Client: The target is a PD(D/E)XK endonuclease domain-containing protein from Bacillaceae, and the binder is a nanobody, numbered sequentially along its chain.

Target: MNRYNQFDAVKKVCEILKDCGFEVARVSNPNAESDITITFNDKKANVLVRHLEKDHAYKNSPRTYKIYKVEAFDTYEERNNGLKSIDFVIGYNFNDDCFACIPINEYKDKRSTVIHEKEDTRHEYYNSFIALEEFI

Starting binder: EVQLVESGGGLVQTGDSLRLSCAASGSTFGIQITAWFRQAPGKQRELVARVFSTGKTSYADFAKVRFTISRDTAKQTVYLQMSSLRPEDTAVYYCAVFTRRGSYWGQGTQVTVSS

The two are predicted to dock like this:
């Protein structure tokens, strides 16, 4: 079985965004911290793309929904830089064909965040671009 | 599977107004964006206006002042109110919806603006 690398995730997220009608471009600048730019009128959103990984801490849970995790930054220094230059983290899971679109503020005190398949009425990040729509 | 039917096109004079309607039927779950596009003879299709699932709207530069997109979720219908119409607005107008599984398009409605 072939593993999906970071470029595979970026490609897939771009396809999803384009299919949903967003204007998206890959970032070609090697010094940039973002992977994708999403444009809407005069606004831009800088996006970091990561894997949406199933959270093994819940694999034997009696819950009726899945739990995922997005590890966006390897170090707190990278997180701190990301807080200055990134607007969203988008995670994609190839096995489940699902994504999460997460505002960067979810990472202000942590390097990873937990995403529930089940809807969160105030912060619906799973398979949803509502947070992005509100930003742009 | 979403079916879209546009209506409201026709022949009008410069300065007139028209309201286009786009009625959606079938499963509308998962629609992220609904939009109006137009295509004049010999030209590429271009965005006119779009409305997001949240109700936020976006317009092409040429449409910002003269056109208004709106949505009636109870009727599953999206409207394009066009005012101060000009001959350059002559085109086939298309309604489209964008979902994770792809886009769905109507057949188009002709708008012709005479001088």
């Amino acid at each position: 079985m072939n593993r999906y690398n970071q470029f595979d995730a970026v490609k897939k997220v771009c396809e999803i965004l384009k299919d949903c009608g967003f204007e998206v471009a890959r970032v070609s600048n090697p010094n940039a911290e973002s992977d994708i730019t999403i444009t809407f009128n005069d606004k831009k959103a800088n996006v970091l793309v990561r894997h949406l990984e199933k959270d093994h801490a819940y694999k034997n849970s009696p819950r009726t929904y899945k739990i995922y995790k997005v590890e966006a930054f390897d170090t707190y220094e990278e997180r701190n830089n990301g807080l200055k230059s990134i607007d969203f983290v988008i995670g994609y899971n190839f096995n489940d064909d699902c994504f999460a679109c997460i505002p960067i503020n979810e990472y202000k005190d942590k390097r990873s965040t937990v995403i529930h398949e089940k809807e969160d009425t105030r912060h619906e990040y799973y398979n949803s671009f509502i947070a992005l729509e509100e930003f742009i | 599977e979403v079916q879209l039917v546009e209506s409201g096109g026709g022949l009008v004079q410069t300065g007139d107004s028209l309201r286009l309607s786009c009625a959606a039927s079938g499963s509308t779950f998962g629609i992220q964006i609904t939009a109006w596009f137009r295509q004049a003879p010999g030209k590429q299709r271009e965005l006119v206006a779009r409305v997001f699932s949240t109700g936020k709207t976006s317009y092409a530069d040429f449409a910002k002042v003269r056109f208004t997109i709106s949505r009636d979720t109870a009727k599953q219908t999206v409207y394009l109110q066009m005012s101060s119409l000009r001959p350059e607005d002559t085109a086939v107008y298309y309604c489209a919806v964008f979902t994770r599984r792809g886009s769905y398009w109507g057949q188009g409605t002709q708008v012709t603006v005479s001088s």

What is the site like?

Consultant: It includes the target's helical residues I16, D19, C20, I130 and E133, strand residues F40, D97 and F99, and loop residues G21, N41 and I136. Every structure and outcome here is a computed prediction, with no laboratory measurement behind it. Each mutant is compared with the parent, the best design so far.

Client: Start in the binder's CDR2, with T to S at position 54 and S to T at position 58. T54 rests against target I130 and E133, its backbone hydrogen bonding to E133. S58 contacts target F40 and hydrogen bonds to N41. Tighter or looser?

Consultant: Neither; predicted affinity about matches the parent, which stays. S54 hydrogen bonds to target E133, while T58 only grazes I136. Binder I33 trades target G21 for F22, and binder Q32 and F52 lose C20 and F40, respectively. The contacts don't explain the even result.

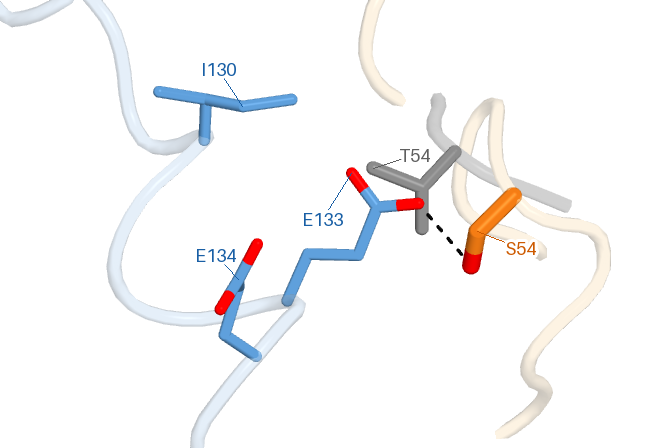
T to S at position 54 beside target I130, E133 and E134, with the old side chain gray, the new one orange and the target's residues blue. Throughout, dashed lines are the polar contacts of just the one model drawn; the description keeps to bonds found in a majority of the models.

Client: True or false: S to R at position 53 with S to E at position 58 boosts affinity. S53 hydrogen bonds to target E133, and S58 meets F40 and N41.

Consultant: False; predicted affinity goes down, and the mutant has no reliable pose. Arginine could in principle pair with target E133, but two long, charged side chains may fit poorly where serines made short hydrogen bonds.

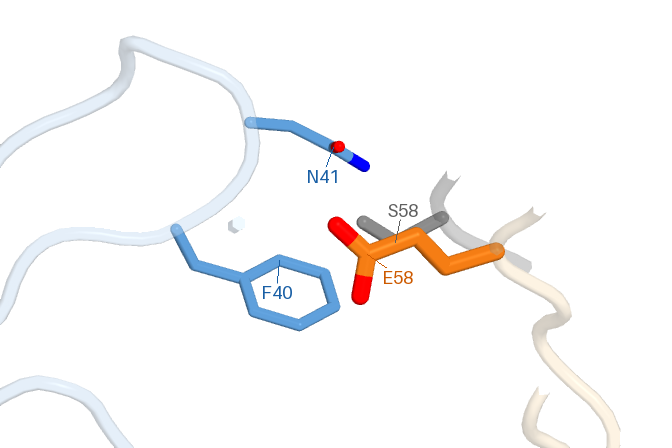
S to E at position 58, with target F40 and N41.

Client: Take Q to Y at position 32 in CDR1 and T to G at position 99 in CDR3. Q32 leans on target C20, and T99 brushes D19 and C20. Does the pair weaken binding?

Consultant: Yes, it is predicted to. The new contacts are uncertain. Tyrosine might crowd the target's helix, or glycine might loosen CDR3.

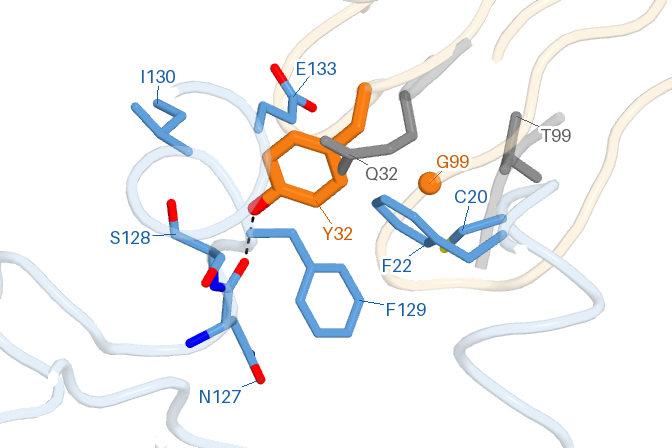
Q to Y at position 32 and T to G at position 99, with target residues including C20, F22 and F129.

Client: What about S to L at position 53 alone, replacing the serine that bonds to target E133? Tighter or looser?

Consultant: Looser, by prediction, with no dependable pose. Leucine has no hydroxyl to offer the carboxylate and presumably gains too little packing to compensate.

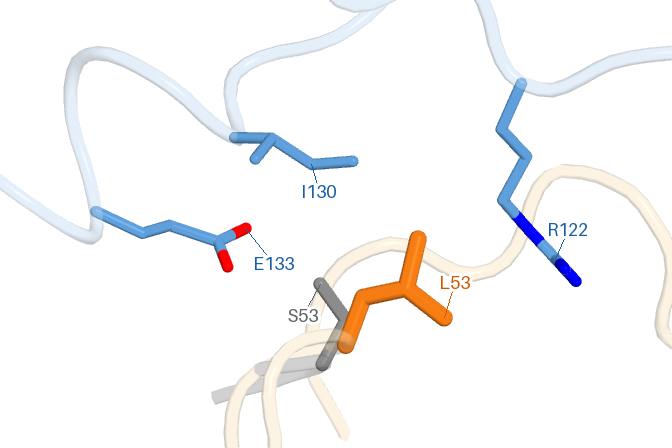
S to L at position 53, with target R122, I130 and E133.

Client: I33 sits against target G21, and F52 against target F40 and E133. True or false: I to P at position 33 with F to W at position 52 raises affinity.

Consultant: False; modelled affinity falls, and the binder's placement is unclear. Proline may distort CDR1, or tryptophan may be too bulky beside target F40.

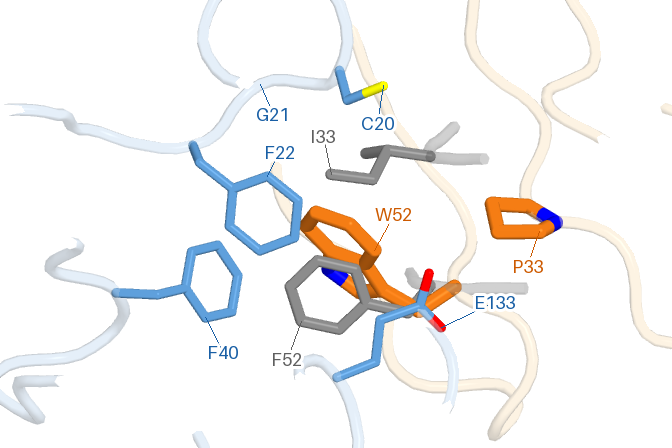
I to P at position 33 and F to W at position 52, with target residues including G21, F40 and E133.

Client: Does I to Q at position 33 weaken binding? The isoleucine's contact is with target G21.

Consultant: No, it is predicted to strengthen it, and this mutant becomes the parent. Q33 still lies against target G21 and adds hydrogen bonds to the backbone of C20 and G21. Glycine leaves the backbone accessible, and an amide can bond with it as isoleucine cannot. That probably outweighs the loss of binder K56's hydrogen bond to the target I136 backbone.

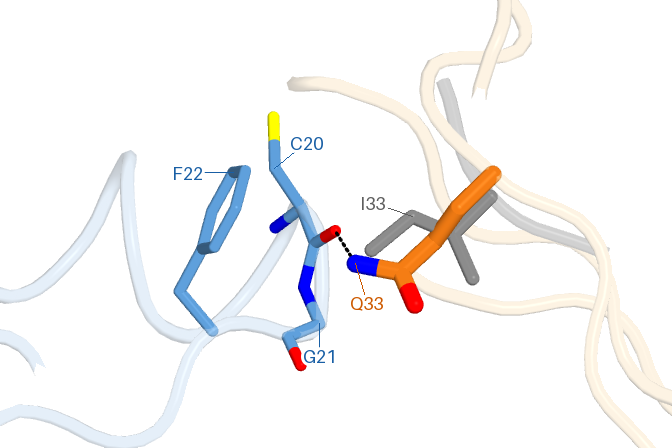
I to Q at position 33, with target C20, G21 and F22.

Client: Next is K to Y at position 56 with F to S at position 98. K56 now just skims target E133, E134 and I136, while F98 covers C20 and G21. Tighter or looser?

Consultant: Much looser in the prediction, and no pose is trustworthy. Serine gives up a broad nonpolar face, and tyrosine removes a positive charge near two target glutamates. Either could matter.

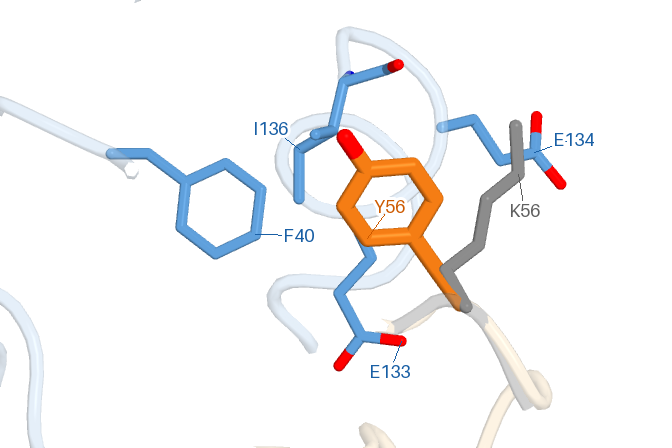
K to Y at position 56, overlaid on the parent's pose, with target F40, E133, E134 and I136.

Client: True or false: Q to N at position 32 with Q to I at position 33 improves affinity. Both glutamines touch target C20, and Q33 bonds to the backbone there and at G21.

Consultant: False; expected affinity drops, with the pose unresolved. Isoleucine's side chain cannot make those bonds, which may be explanation enough. The shorter asparagine's share is unknown.

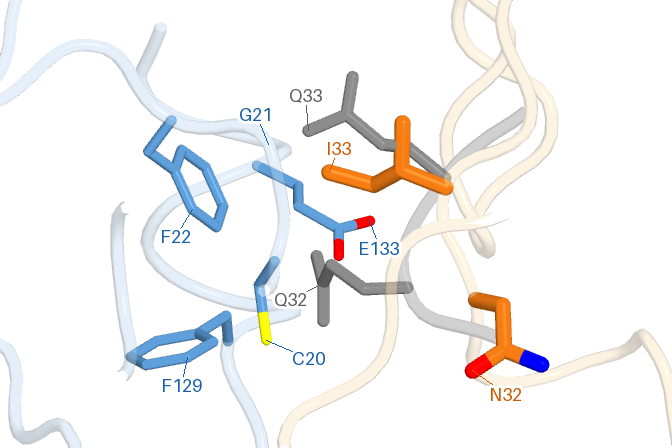
Q to N at position 32 and Q to I at position 33, with target residues including C20, G21 and F22.

Client: Suppose Q to I at position 33 comes with T to G at position 99. Q33 has those backbone bonds, and T99 lightly touches target D19 and C20. Does that weaken binding?

Consultant: Yes, sharply, according to the prediction, which settles on no clear pose. Beyond the missing amide, glycine may make CDR3 too flexible to hold its neighbors F98 and R100 against the target.

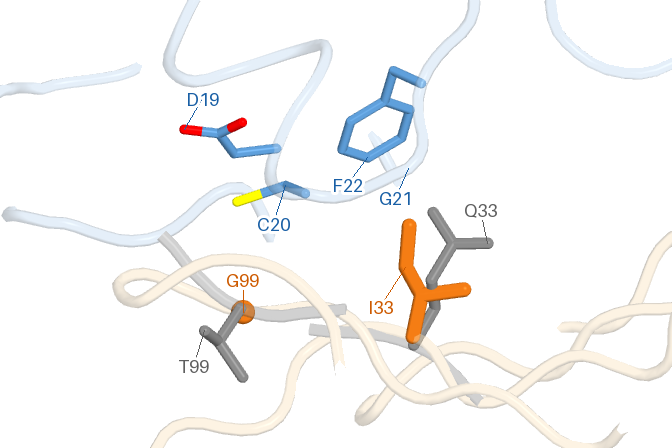
Q to I at position 33 and T to G at position 99, overlaid on the parent's pose, with target D19, C20, G21 and F22.

Client: And K to N at position 56 alone, given the lysine's faint contact with target E133, E134 and I136? Tighter or looser?

Consultant: Predicted to be looser, without a firm pose. Such light contacts don't explain it, though lysine's reach and charge may suit this acidic edge of the site.

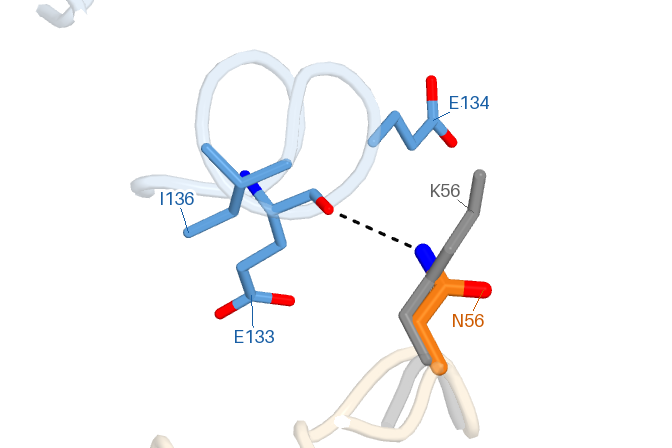
K to N at position 56, with target E133, E134 and I136.

Client: True or false: K to V at position 56 with S to H at position 58 boosts affinity. K56 grazes that same edge, and S58 rests on target F40.

Consultant: False; computed affinity falls steeply, and the contacts can't be read with confidence. Valine is short and uncharged, and histidine's ring may crowd target F40.

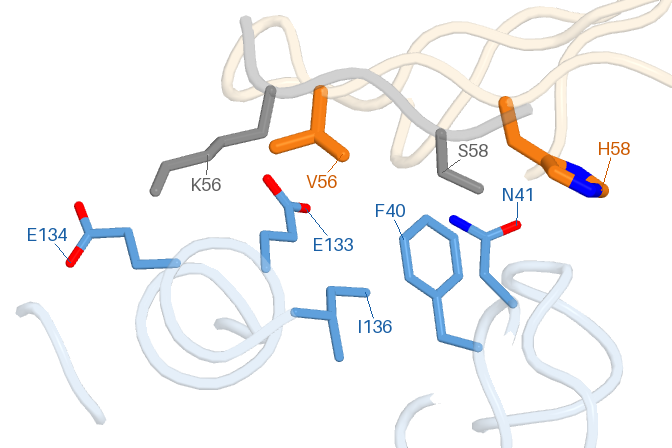
K to V at position 56 and S to H at position 58, with target F40, N41, E133, E134 and I136.

Client: F52 nestles among target F22, F40, E133 and I136, and F98 lies over C20 and G21. Does F to H at position 52 with F to Y at position 98 weaken binding?

Consultant: Yes, the predicted loss is large, and the pose is doubtful. Both positions stay aromatic but become more polar, which may be costly against largely nonpolar surfaces.

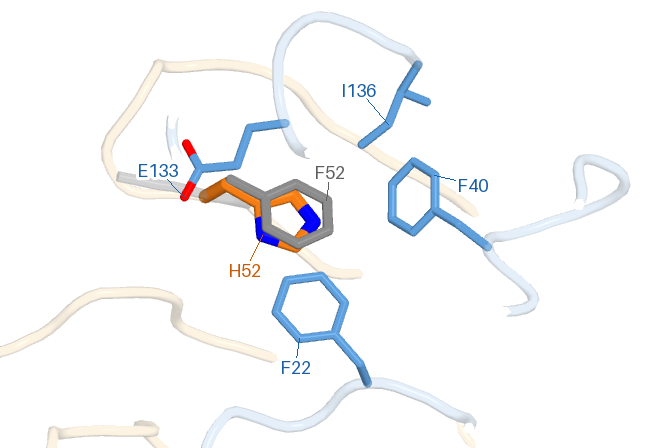
F to H at position 52, overlaid on the parent's pose, with target F22, F40, E133 and I136.

Client: Take F to W at position 98 by itself, where the phenyl ring meets target C20 and G21. Tighter or looser?

Consultant: Far looser, as modelled, with no convincing placement. This isolates position 98 and shows that being aromatic isn't enough. With the serine and tyrosine mutants, it suggests a spot suited to phenylalanine's size and nonpolar character.

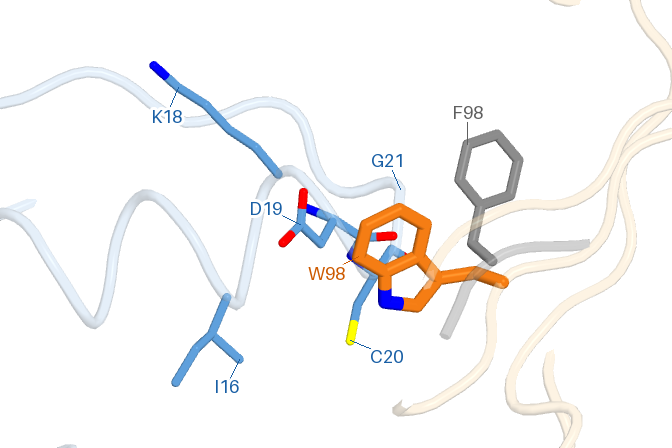
F to W at position 98, overlaid on the parent's pose, with target residues including D19, C20 and G21.

Client: True or false: K to R at position 56 with G to T at position 102 increases affinity. K56 skims target E133, E134 and I136, and G102, in CDR3, skims D19.

Consultant: False; predicted affinity is much lower, and the geometry is uncertain. Keeping the positive charge doesn't protect this pair. Arginine's broader tip may fit poorly, or threonine may strain a bend that glycine allows.

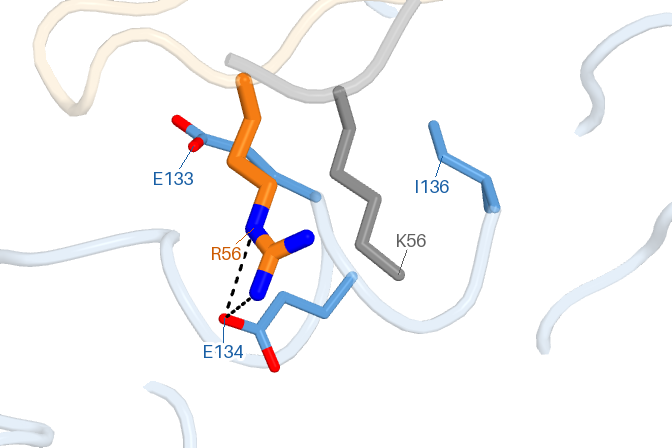
K to R at position 56, with target E133, E134 and I136.

Client: Does Q to Y at position 32 with F to G at position 52 weaken binding? Q32 contacts target C20, and F52 contacts F22, F40, E133 and I136.

Consultant: Yes, greatly, by prediction, and no reliable pose emerges. Glycine probably leaves a hollow among the target's nonpolar side chains, though the tyrosine may contribute too.

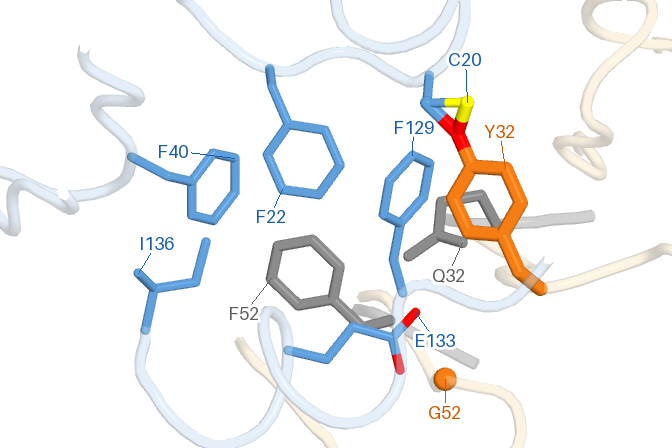
Q to Y at position 32 and F to G at position 52, with target residues including C20, F22, F40 and I136.

Client: Consider S to D at position 58 with R to F at position 101. S58 rests on target F40, and R101, in CDR3, has no lasting contact. Tighter or looser?

Consultant: Tighter, the prediction says, so both mutations enter the parent. D58 hydrogen bonds to target N41, and F101 lightly brushes target D19 and D97. A short carboxylate may suit the N41 amide in a way the longer glutamate doesn't, but neither mutation can be credited separately.

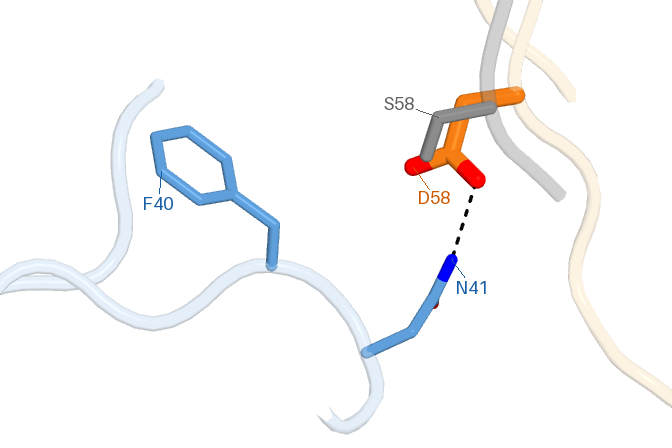
S to D at position 58, with target F40 and N41.

Client: True or false: F to S at position 29 with S to Y at position 53 boosts affinity. F29, in CDR1, has no steady contact, and S53 hydrogen bonds to target E133.

Consultant: True, predicted affinity goes up, and both are kept. S29 also makes no steady contact. Y53 lies against target I130 and bonds to E133 through its own backbone. Binder F52 and D58 gain contact with target F40, while F52 loses I136. The flat ring may cover I130 better than leucine or arginine could, though position 29 might act indirectly.

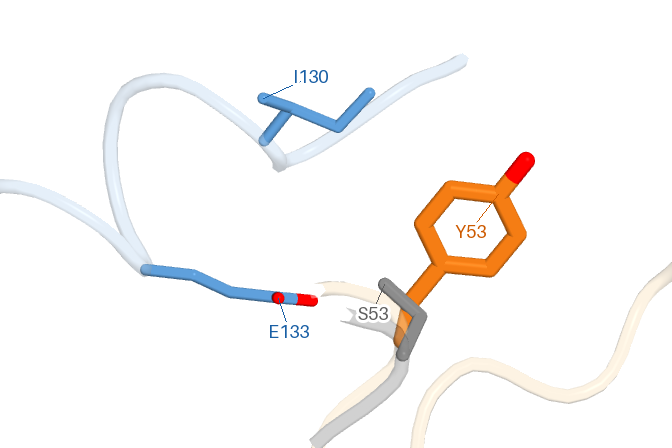
S to Y at position 53, with target I130 and E133.

Client: Which design comes out best overall?

Consultant: That last mutant, carrying S29, Q33, Y53, D58 and F101. It is predicted to bind far better than the start, with moderate confidence in the interface.

Final binder: EVQLVESGGGLVQTGDSLRLSCAASGSTSGIQQTAWFRQAPGKQRELVARVFYTGKTDYADFAKVRFTISRDTAKQTVYLQMSSLRPEDTAVYYCAVFTRFGSYWGQGTQVTVSS

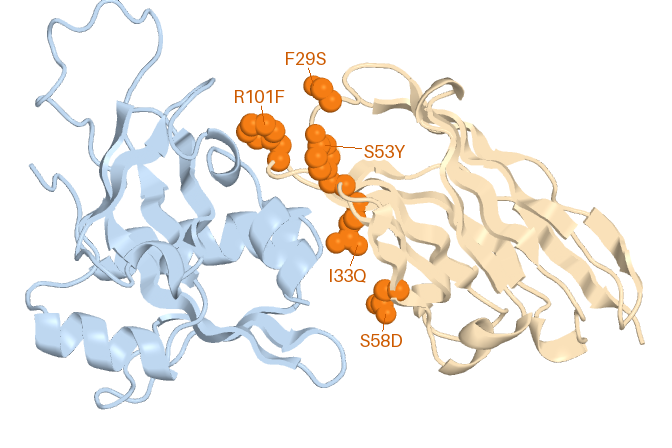
The whole final complex, with the target pale blue, the binder pale orange and side chains that differ from the start as orange spheres.

Client: So what does this target want from a binder?

Consultant: Around target C20 and G21, the predictions favor an amide at binder position 33 to bond with the backbone, and phenylalanine at 98 to cover it. Binder R50 also bonds to the G21 backbone, and R100 forms a salt bridge with target D97 while lying against I16 and F99, though neither arginine is varied.

Around target E133, they favor hydrogen bonds beside nonpolar packing. Binder Q32 and T54 bond to it, F52 sits against target F22 and F40, and Y53 covers I130. At the edge, binder K56 reaches the target I136 backbone in the final model, and the short D58 meets N41.

They disfavor tryptophan at 98, leucine at 53, asparagine at 56 and a return to isoleucine at 33. On the weaker evidence of paired mutations, they also argue against replacing Q32 or F52, putting glutamate or histidine at 58, and introducing glycine at 99.